# Interface mutations in a minibinder against a DUF3795 protein

The target was a DUF3795 domain-containing protein from Thermotogae, possibly a single domain of the full protein. Its binding site consisted mostly of loops, including the N-terminus, together with some helical surface.

Target sequence: MRAYCGIDCFRCPVYIATVNNDDKLREETAKKWSKEINLEITAKDLVCYGCKSSQTWKMCRDCPFVKCCKGKGLDNCGECDSYPCAEINKFLKNLPEESAFLDQVHKQRFPD

Starting sequence of the 83-residue minibinder: SIFAALEGASKDEIREFLLDLADNLSPNDDIHIIAGQFYNFAEKRMSESILEEFKAEMSLAHSDDEMRERFRSFIKKNPHSIN

Backbone model:
Amino acid sequence: MRAYCGIDCFRCPVYIATVNNDDKLREETAKKWSKEINLEITAKDLVCYGCKSSQTWKMCRDCPFVKCCKGKGLDNCGECDSYPCAEINKFLKNLPEESAFLDQVHKQRFPD
Amino acid sequence: SIFAALEGASKDEIREFLLDLADNLSPNDDIHIIAGQFYNFAEKRMSESILEEFKAEMSLAHSDDEMRERFRSFIKKNPHSIN
Repeated sequence: MRAYCGIDCFRCPVYIATVNNDDKLREETAKKWSKEINLEITAKDLVCYGCKSSQTWKMCRDCPFVKCCKGKGLDNCGECDSYPCAEINKFLKNLPEESAFLDQVHKQRFPD
Repeated sequence: SIFAALEGASKDEIREFLLDLADNLSPNDDIHIIAGQFYNFAEKRMSESILEEFKAEMSLAHSDDEMRERFRSFIKKNPHSIN
């Protein structure tokens, strides 16, 4: 299952912890991500059912890609005629699998 | 996880459970939860190629109703895919 930004939710530790009610994984992820981004993240903040779920939580509400895609009526960033924009390029810098997915969606939507 | 009861279950018991789940999926079921729990259960029990097919099918859905229909179809197409 692909998010608006190309992330594979089936491999996201927040989604996995949420749908499996895995408090240990949620706590481990909170510690790891807090160190990586130098911000305090608590386990109870890490709830995600996928950004396309009817159960929208705080992480999805503040996501710029969710807001942009919903505002334009797009299924993901690859369907945008301006893809890849500066924001999505910055996000995907070290995410080659997610980049390849969105590139393929864009090529299919806007063929030469 | 609704799949926790299948720990130690036979291949036939797992297949029967999956087919029954597929037949009884309804709009009241949260398909995002079910699909995620299914993937976690299936990751060590199905081949990589079948798991990639599952992920592709779930990614093609444009709504919860379509995702539910694709999940049902995937299970019915692959009832013998458990190792």

The binder met this site chiefly through helices 2 and 3 and their neighbouring loops. All structures and binding effects described here were computed, and none was measured. Each design was made from and compared with the baseline, the best design so far, and its mutations were carried forward only where stated.

## 1. Q37M/N40L

In binder helix 2, Q37 hydrogen-bonded to the backbone of target V19, and N40 rested against target N20. The Q37M/N40L mutations were predicted to compromise affinity. The variant could not be placed reliably on the target. Replacing both amides with hydrophobic groups may have left polar target atoms without partners, although neither mutation was tested alone.

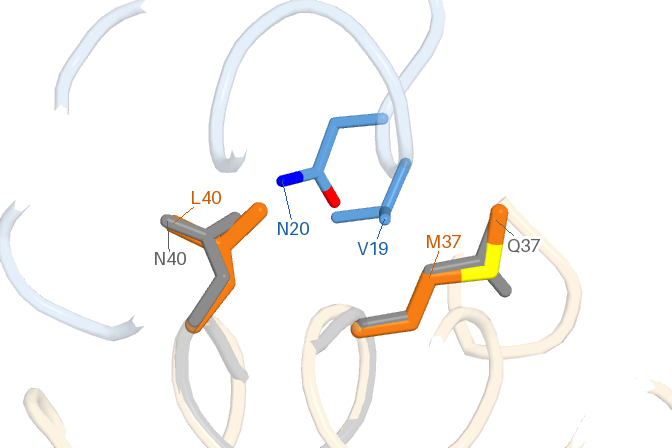
Q37M/N40L laid onto the earlier design's pose near target V19 and N20, with old side chains gray, new ones orange and target residues blue. The close-ups each come from a single predicted structure, whose polar contacts are dashed; a bond that most other predictions lack is treated as absent in the text.

## 2. G36M

G36, in binder helix 2, made a backbone hydrogen bond to target Y15. According to the prediction, the G36M variant bound worse than the baseline. No dependable arrangement of the complex emerged. Glycine probably let the helix approach the target closely, leaving little room for methionine.

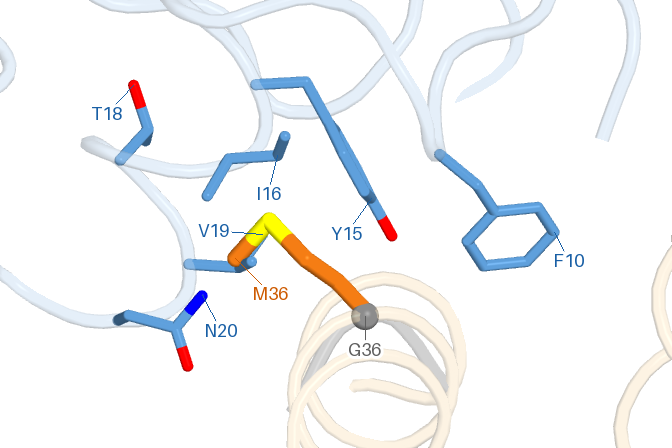
G36M laid onto the earlier design's pose, with target F10, Y15, I16, T18, V19 and N20.

## 3. Q37R/M67Q

Binder Q37 bonded to the backbone of target V19, while M67 in helix 4 lay against target M1. Per the model, Q37R/M67Q probably did not alter affinity. R37 kept the hydrogen bond, suggesting that another donor could serve there, whereas Q67 only grazed M1. Elsewhere, binder S59 gained a backbone hydrogen bond to target K52, and binder E52 lost its salt bridge with target R11.

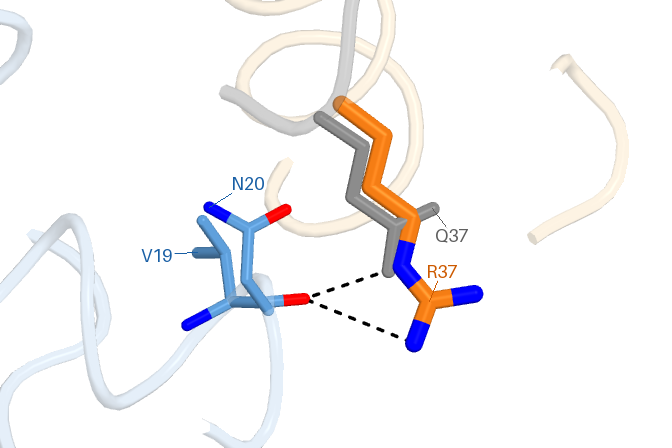
Q37R beside target V19 and N20.

## 4. H32Y/S73R

H32, in binder helix 2, touched target M1 and S53 and bonded through its backbone to Y15. Binder S73, in helix 4, had no lasting target contact. The H32Y/S73R mutations left predicted affinity about the same. Y32 retained the histidine's contacts and added packing against target K52 and a hydrogen bond to its backbone, while R73 found no steady partner. The added contacts brought no evident benefit.

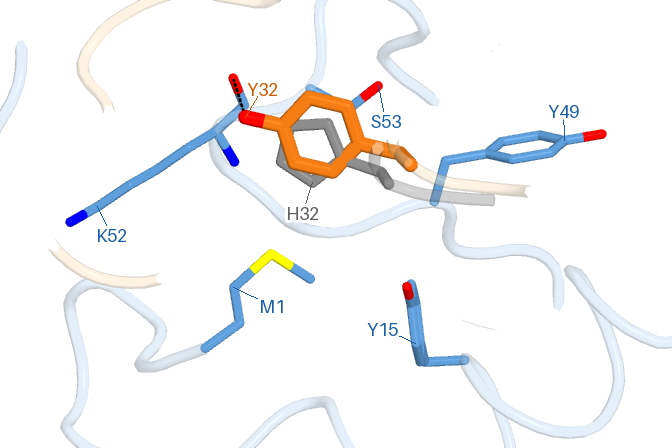
H32Y with target M1, Y15, Y49, K52 and S53.

## 5. F54T

F54, in binder helix 3, leaned against target F10. The F54T variant was predicted to bind worse than the baseline. Its position on the target was uncertain. The small, polar threonine presumably could not replace the contact between aromatic rings, and its β-branching may also have suited the helix poorly.

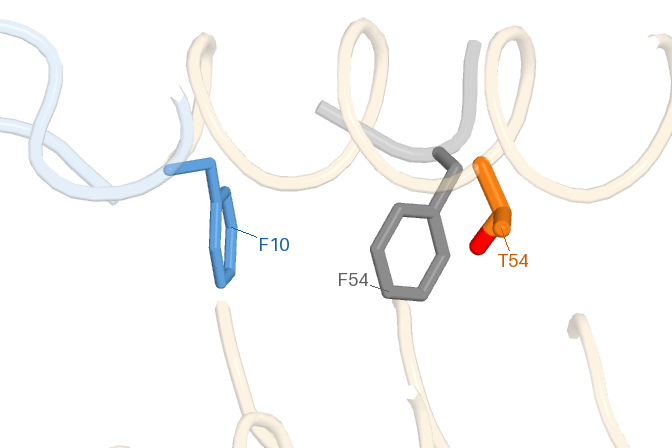
F54T next to target F10.

## 6. H32N/H62D

Binder H32 contacted target M1, Y15 and S53, and H62, in the loop after helix 3, touched and hydrogen-bonded to target D75. Per the model, H32N/H62D probably lowered affinity. The complex was too uncertain for contacts to be assigned. Repulsion between the new aspartate and D75 was a plausible cause, but its effect could not be separated from that of H32N.

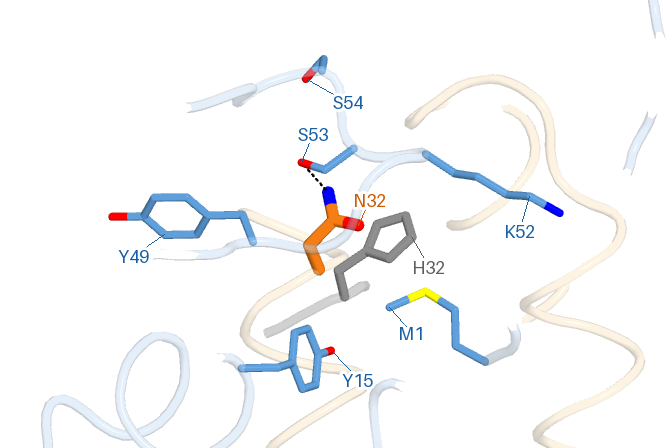
H32N with target M1, Y15, Y49, K52, S53 and S54.

## 7. D30L

D30, in the binder loop before helix 2, hydrogen-bonded to target Q55. The D30L mutation compromised predicted affinity. No well-defined binding mode was found. Leucine resembles aspartate in shape, but its side chain cannot form hydrogen bonds, so the position appeared to need a polar group.

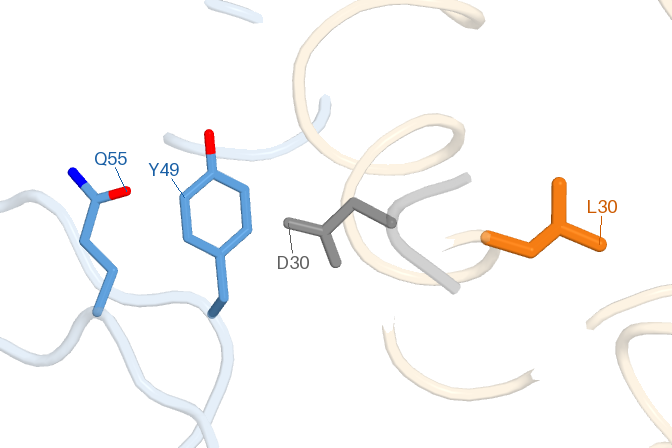
D30L near target Y49 and Q55.

## 8. K55Y

K55, in binder helix 3, formed a salt bridge with target D8 and lay against F10, but also sat near the like charge of target R11. According to the prediction, the K55Y variant bound more weakly than the baseline. It had no reliable placement. Tyrosine gave up the salt bridge and may have been too bulky for the space beside F10.

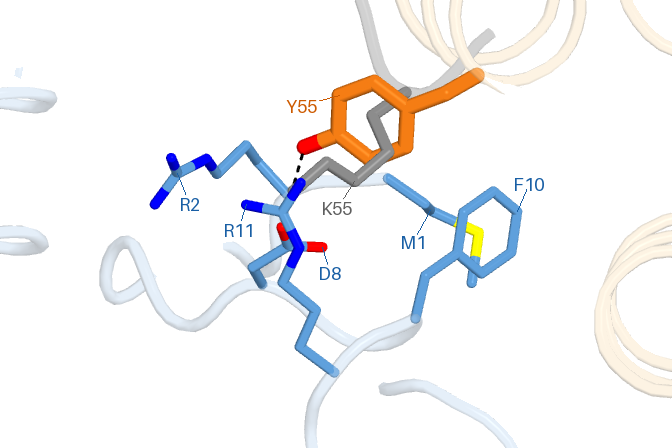
K55Y with target M1, R2, D8, F10 and R11.

## 9. D30N/K55S

Binder D30 bonded to target Q55, and binder K55 paired with target D8 beside F10 and R11. Per the model, D30N/K55S probably boosted affinity, and this design became the baseline. N30 kept the bond to Q55, while S55 still touched F10 and hydrogen-bonded to the backbone of target M1. Binder E52 lost its salt bridge with R11, and binder S59 its packing against target R2.

Serine may have helped by removing a positive charge near R11 without adding bulk, and asparagine preserved the polarity that leucine had lacked. Neither mutation could be credited alone.

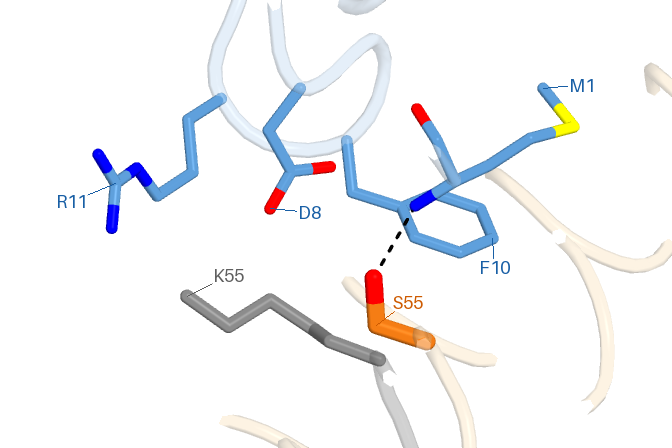
K55S with target M1, D8, F10 and R11.

## 10. S59W/H62R

S59, in binder helix 3, hydrogen-bonded to the backbone of target R2, and binder H62 bonded to target D75. The S59W/H62R mutations were predicted to compromise affinity severely. The modelled complex was unreliable. Although arginine could in principle pair with D75, either enlarged side chain may have crowded the interface.

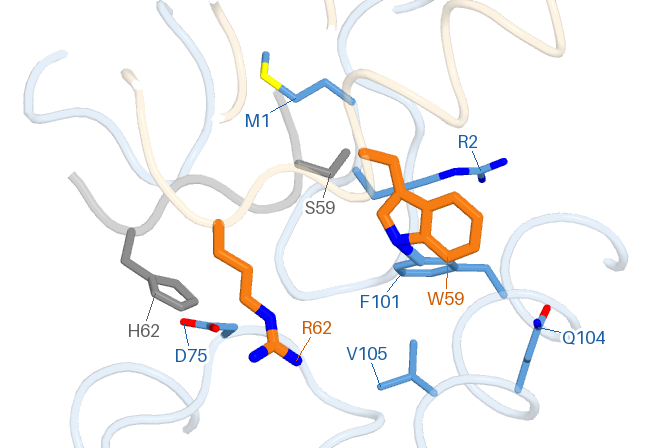
S59W/H62R with target M1, R2, D75, F101, Q104 and V105.

## 11. I33F

I33, in binder helix 2, rested on target Y49. According to the prediction, the I33F variant bound worse than the baseline. Its orientation on the target remained unresolved. Because both residues are hydrophobic, the size or shape of the ring was the likelier difficulty.

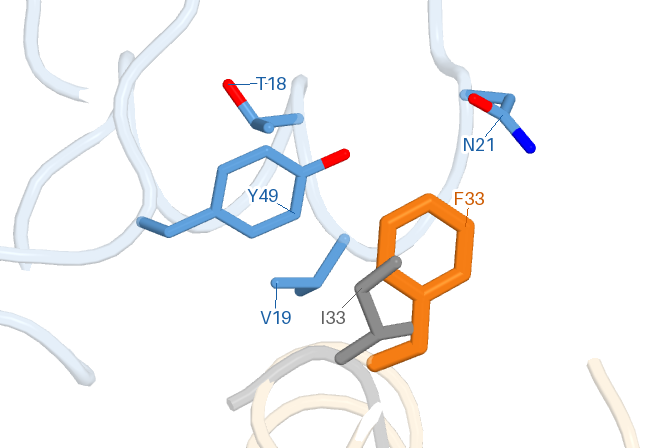
I33F near target T18, V19, N21 and Y49.

## 12. Y39L/M67V

Y39, in binder helix 2, lay against target F10, and binder M67 against target M1. Per the model, Y39L/M67V probably lowered affinity greatly. No trustworthy contacts could be assigned. Leucine may have covered F10 less well than an aromatic ring, although the shorter, β-branched valine in helix 4 could also have contributed.

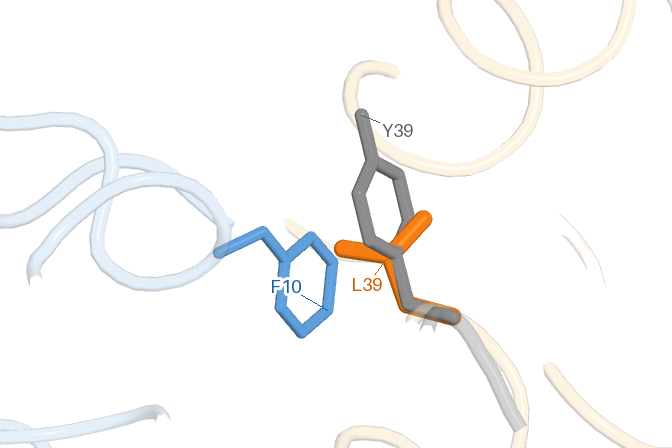
Y39L beside target F10.

## 13. S59V

Binder S59 hydrogen-bonded to the backbone of target R2. The S59V mutation sharply reduced predicted affinity. The variant lacked a well-defined position on the target. Valine removed the hydroxyl and added a branch, suggesting that this position needed hydrogen bonding, small size or both.

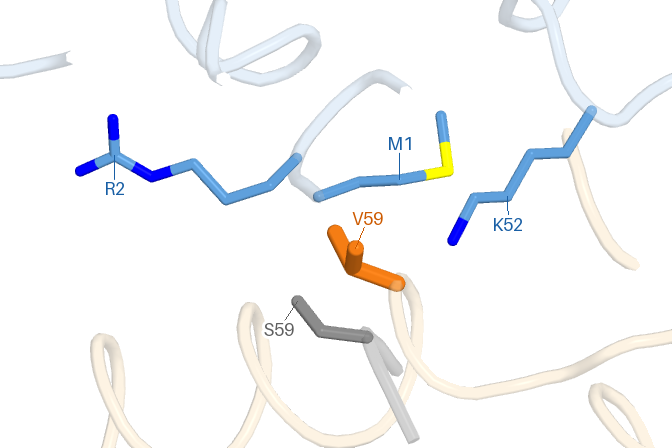
S59V with target M1, R2 and K52.

## 14. D65E

D65, in binder helix 4, made no persistent contact with the target. The D65E variant was predicted to bind about as well as the baseline. E65 likewise found no regular partner, and a change that preserved charge outside the contact surface had little apparent reason to matter.

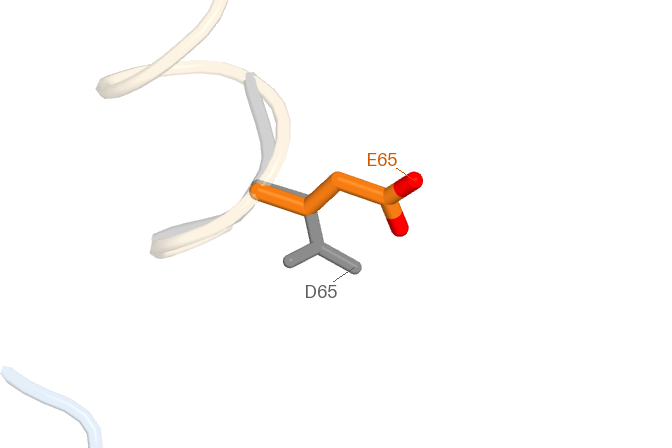
D65E, with no target residue close enough to be drawn.

## 15. Y39W

Binder Y39 sat against target F10. Per the model, Y39W probably boosted affinity, and it joined D30N/K55S in the baseline. W39 contacted the same residue. Its broader indole ring may have buried more of F10, consistent with the poor result for the design containing the smaller leucine.

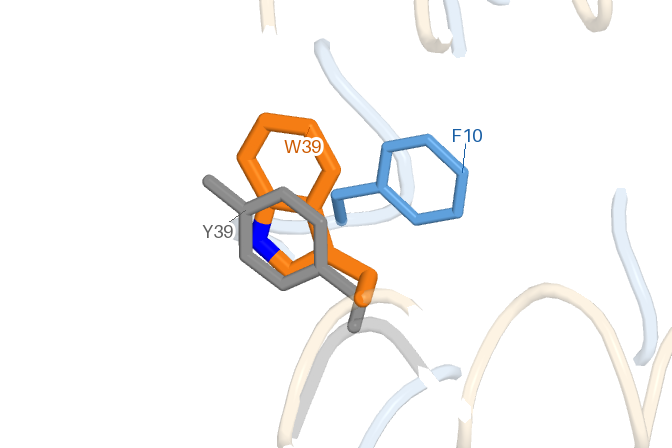
Y39W beside target F10.

## 16. H32G

In this baseline, binder H32 touched target Y49 and S53, hydrogen-bonded to the Y49 backbone, and bonded through its own backbone to target Y15. The H32G mutation was predicted to boost affinity greatly and was carried forward. G32 retained only the bond to Y15. Elsewhere, binder I33 gained contact with target T18, binder N40 a hydrogen bond to target N20, and binder H62 contact with target Y4. Binder Q37 and M67 lost their respective contacts with target V19 and M1.

Removing the side chain may have let helix 2 settle more favorably against the target, an adjustment that neither tyrosine nor asparagine would have offered.

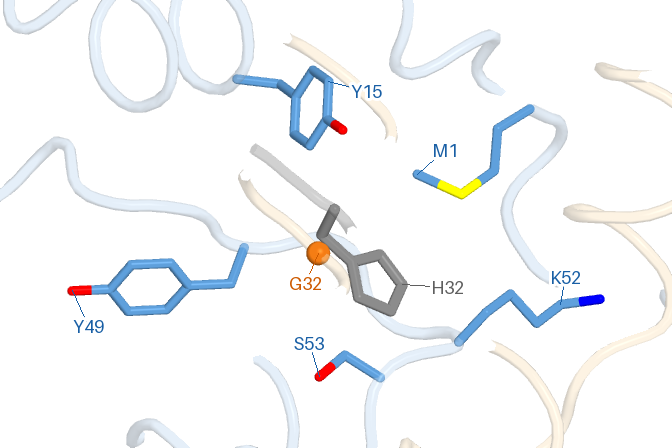
H32G with target M1, Y15, Y49, K52 and S53.

## 17. S59D

Binder S59 now touched target R2, hydrogen-bonded to the R2 backbone, and bonded through its own backbone to target K52. According to the prediction, the S59D variant bound far worse than the baseline. D59 kept these interactions and also touched target M1, while binder S55 lost contact with target F10. These changes did not readily explain so large a loss, though partial burial of a carboxylate may have been costly.

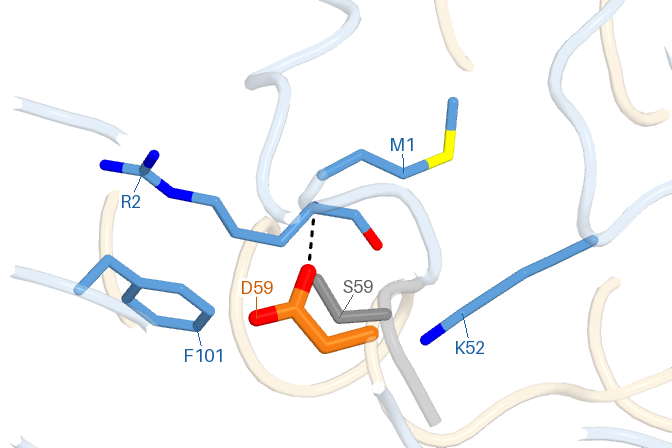
S59D with target M1, R2, K52 and F101.

## The final design and the target's preferences

The best design overall was design 16, which carried D30N/H32G/Y39W/K55S. It was predicted to bind far better than the starting design, and its interface was modelled with confidence.

Final sequence: SIFAALEGASKDEIREFLLDLADNLSPNDNIGIIAGQFWNFAEKRMSESILEEFSAEMSLAHSDDEMRERFRSFIKKNPHSIN

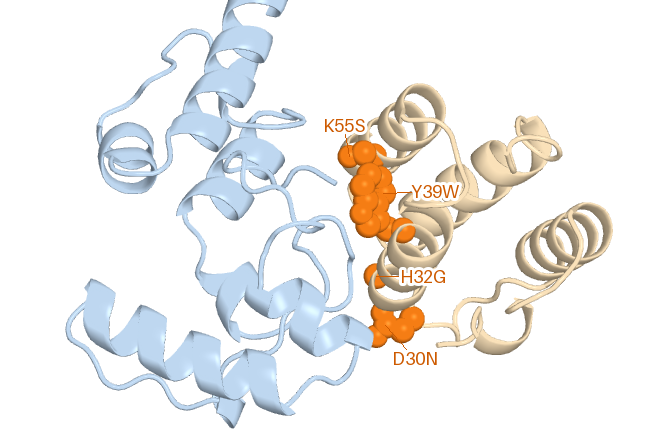
The whole final complex, with the target pale blue, the binder pale orange and side chains that differ from the start as orange spheres.

The predictions favored a binder that placed large aromatic rings around target F10 and small residues where the chains appeared to meet closely. Binder W39 and F54 supplied the rings, while G32 and G36 offered backbone hydrogen bonds to target Y15. Between these glycines, the aliphatic I33 suited the surface formed by target T18, V19 and Y49.

At the target's N-terminus, the favored design used small, neutral hydrogen-bonding side chains, with binder S55 and S59 engaging the backbones of M1 and R2. It also kept a polar residue at binder position 30, N40 opposite target N20, and H62 against target Y4 and D75. Binder S63, D64 and M67 met the target loop from K52 to S54, although the first two were never varied.

The predictions disfavored bulk at binder position 36, the aromatic rings tried at 33 and 55, a hydrophobic leucine at 30, and loss of the ring at 54. Paired mutations gave less direct warnings against hydrophobic residues at 37 and 40, a smaller side chain at 39 and charged replacements at 62. Position 59 appeared the least tolerant, since every design that replaced its serine was predicted to bind far worse.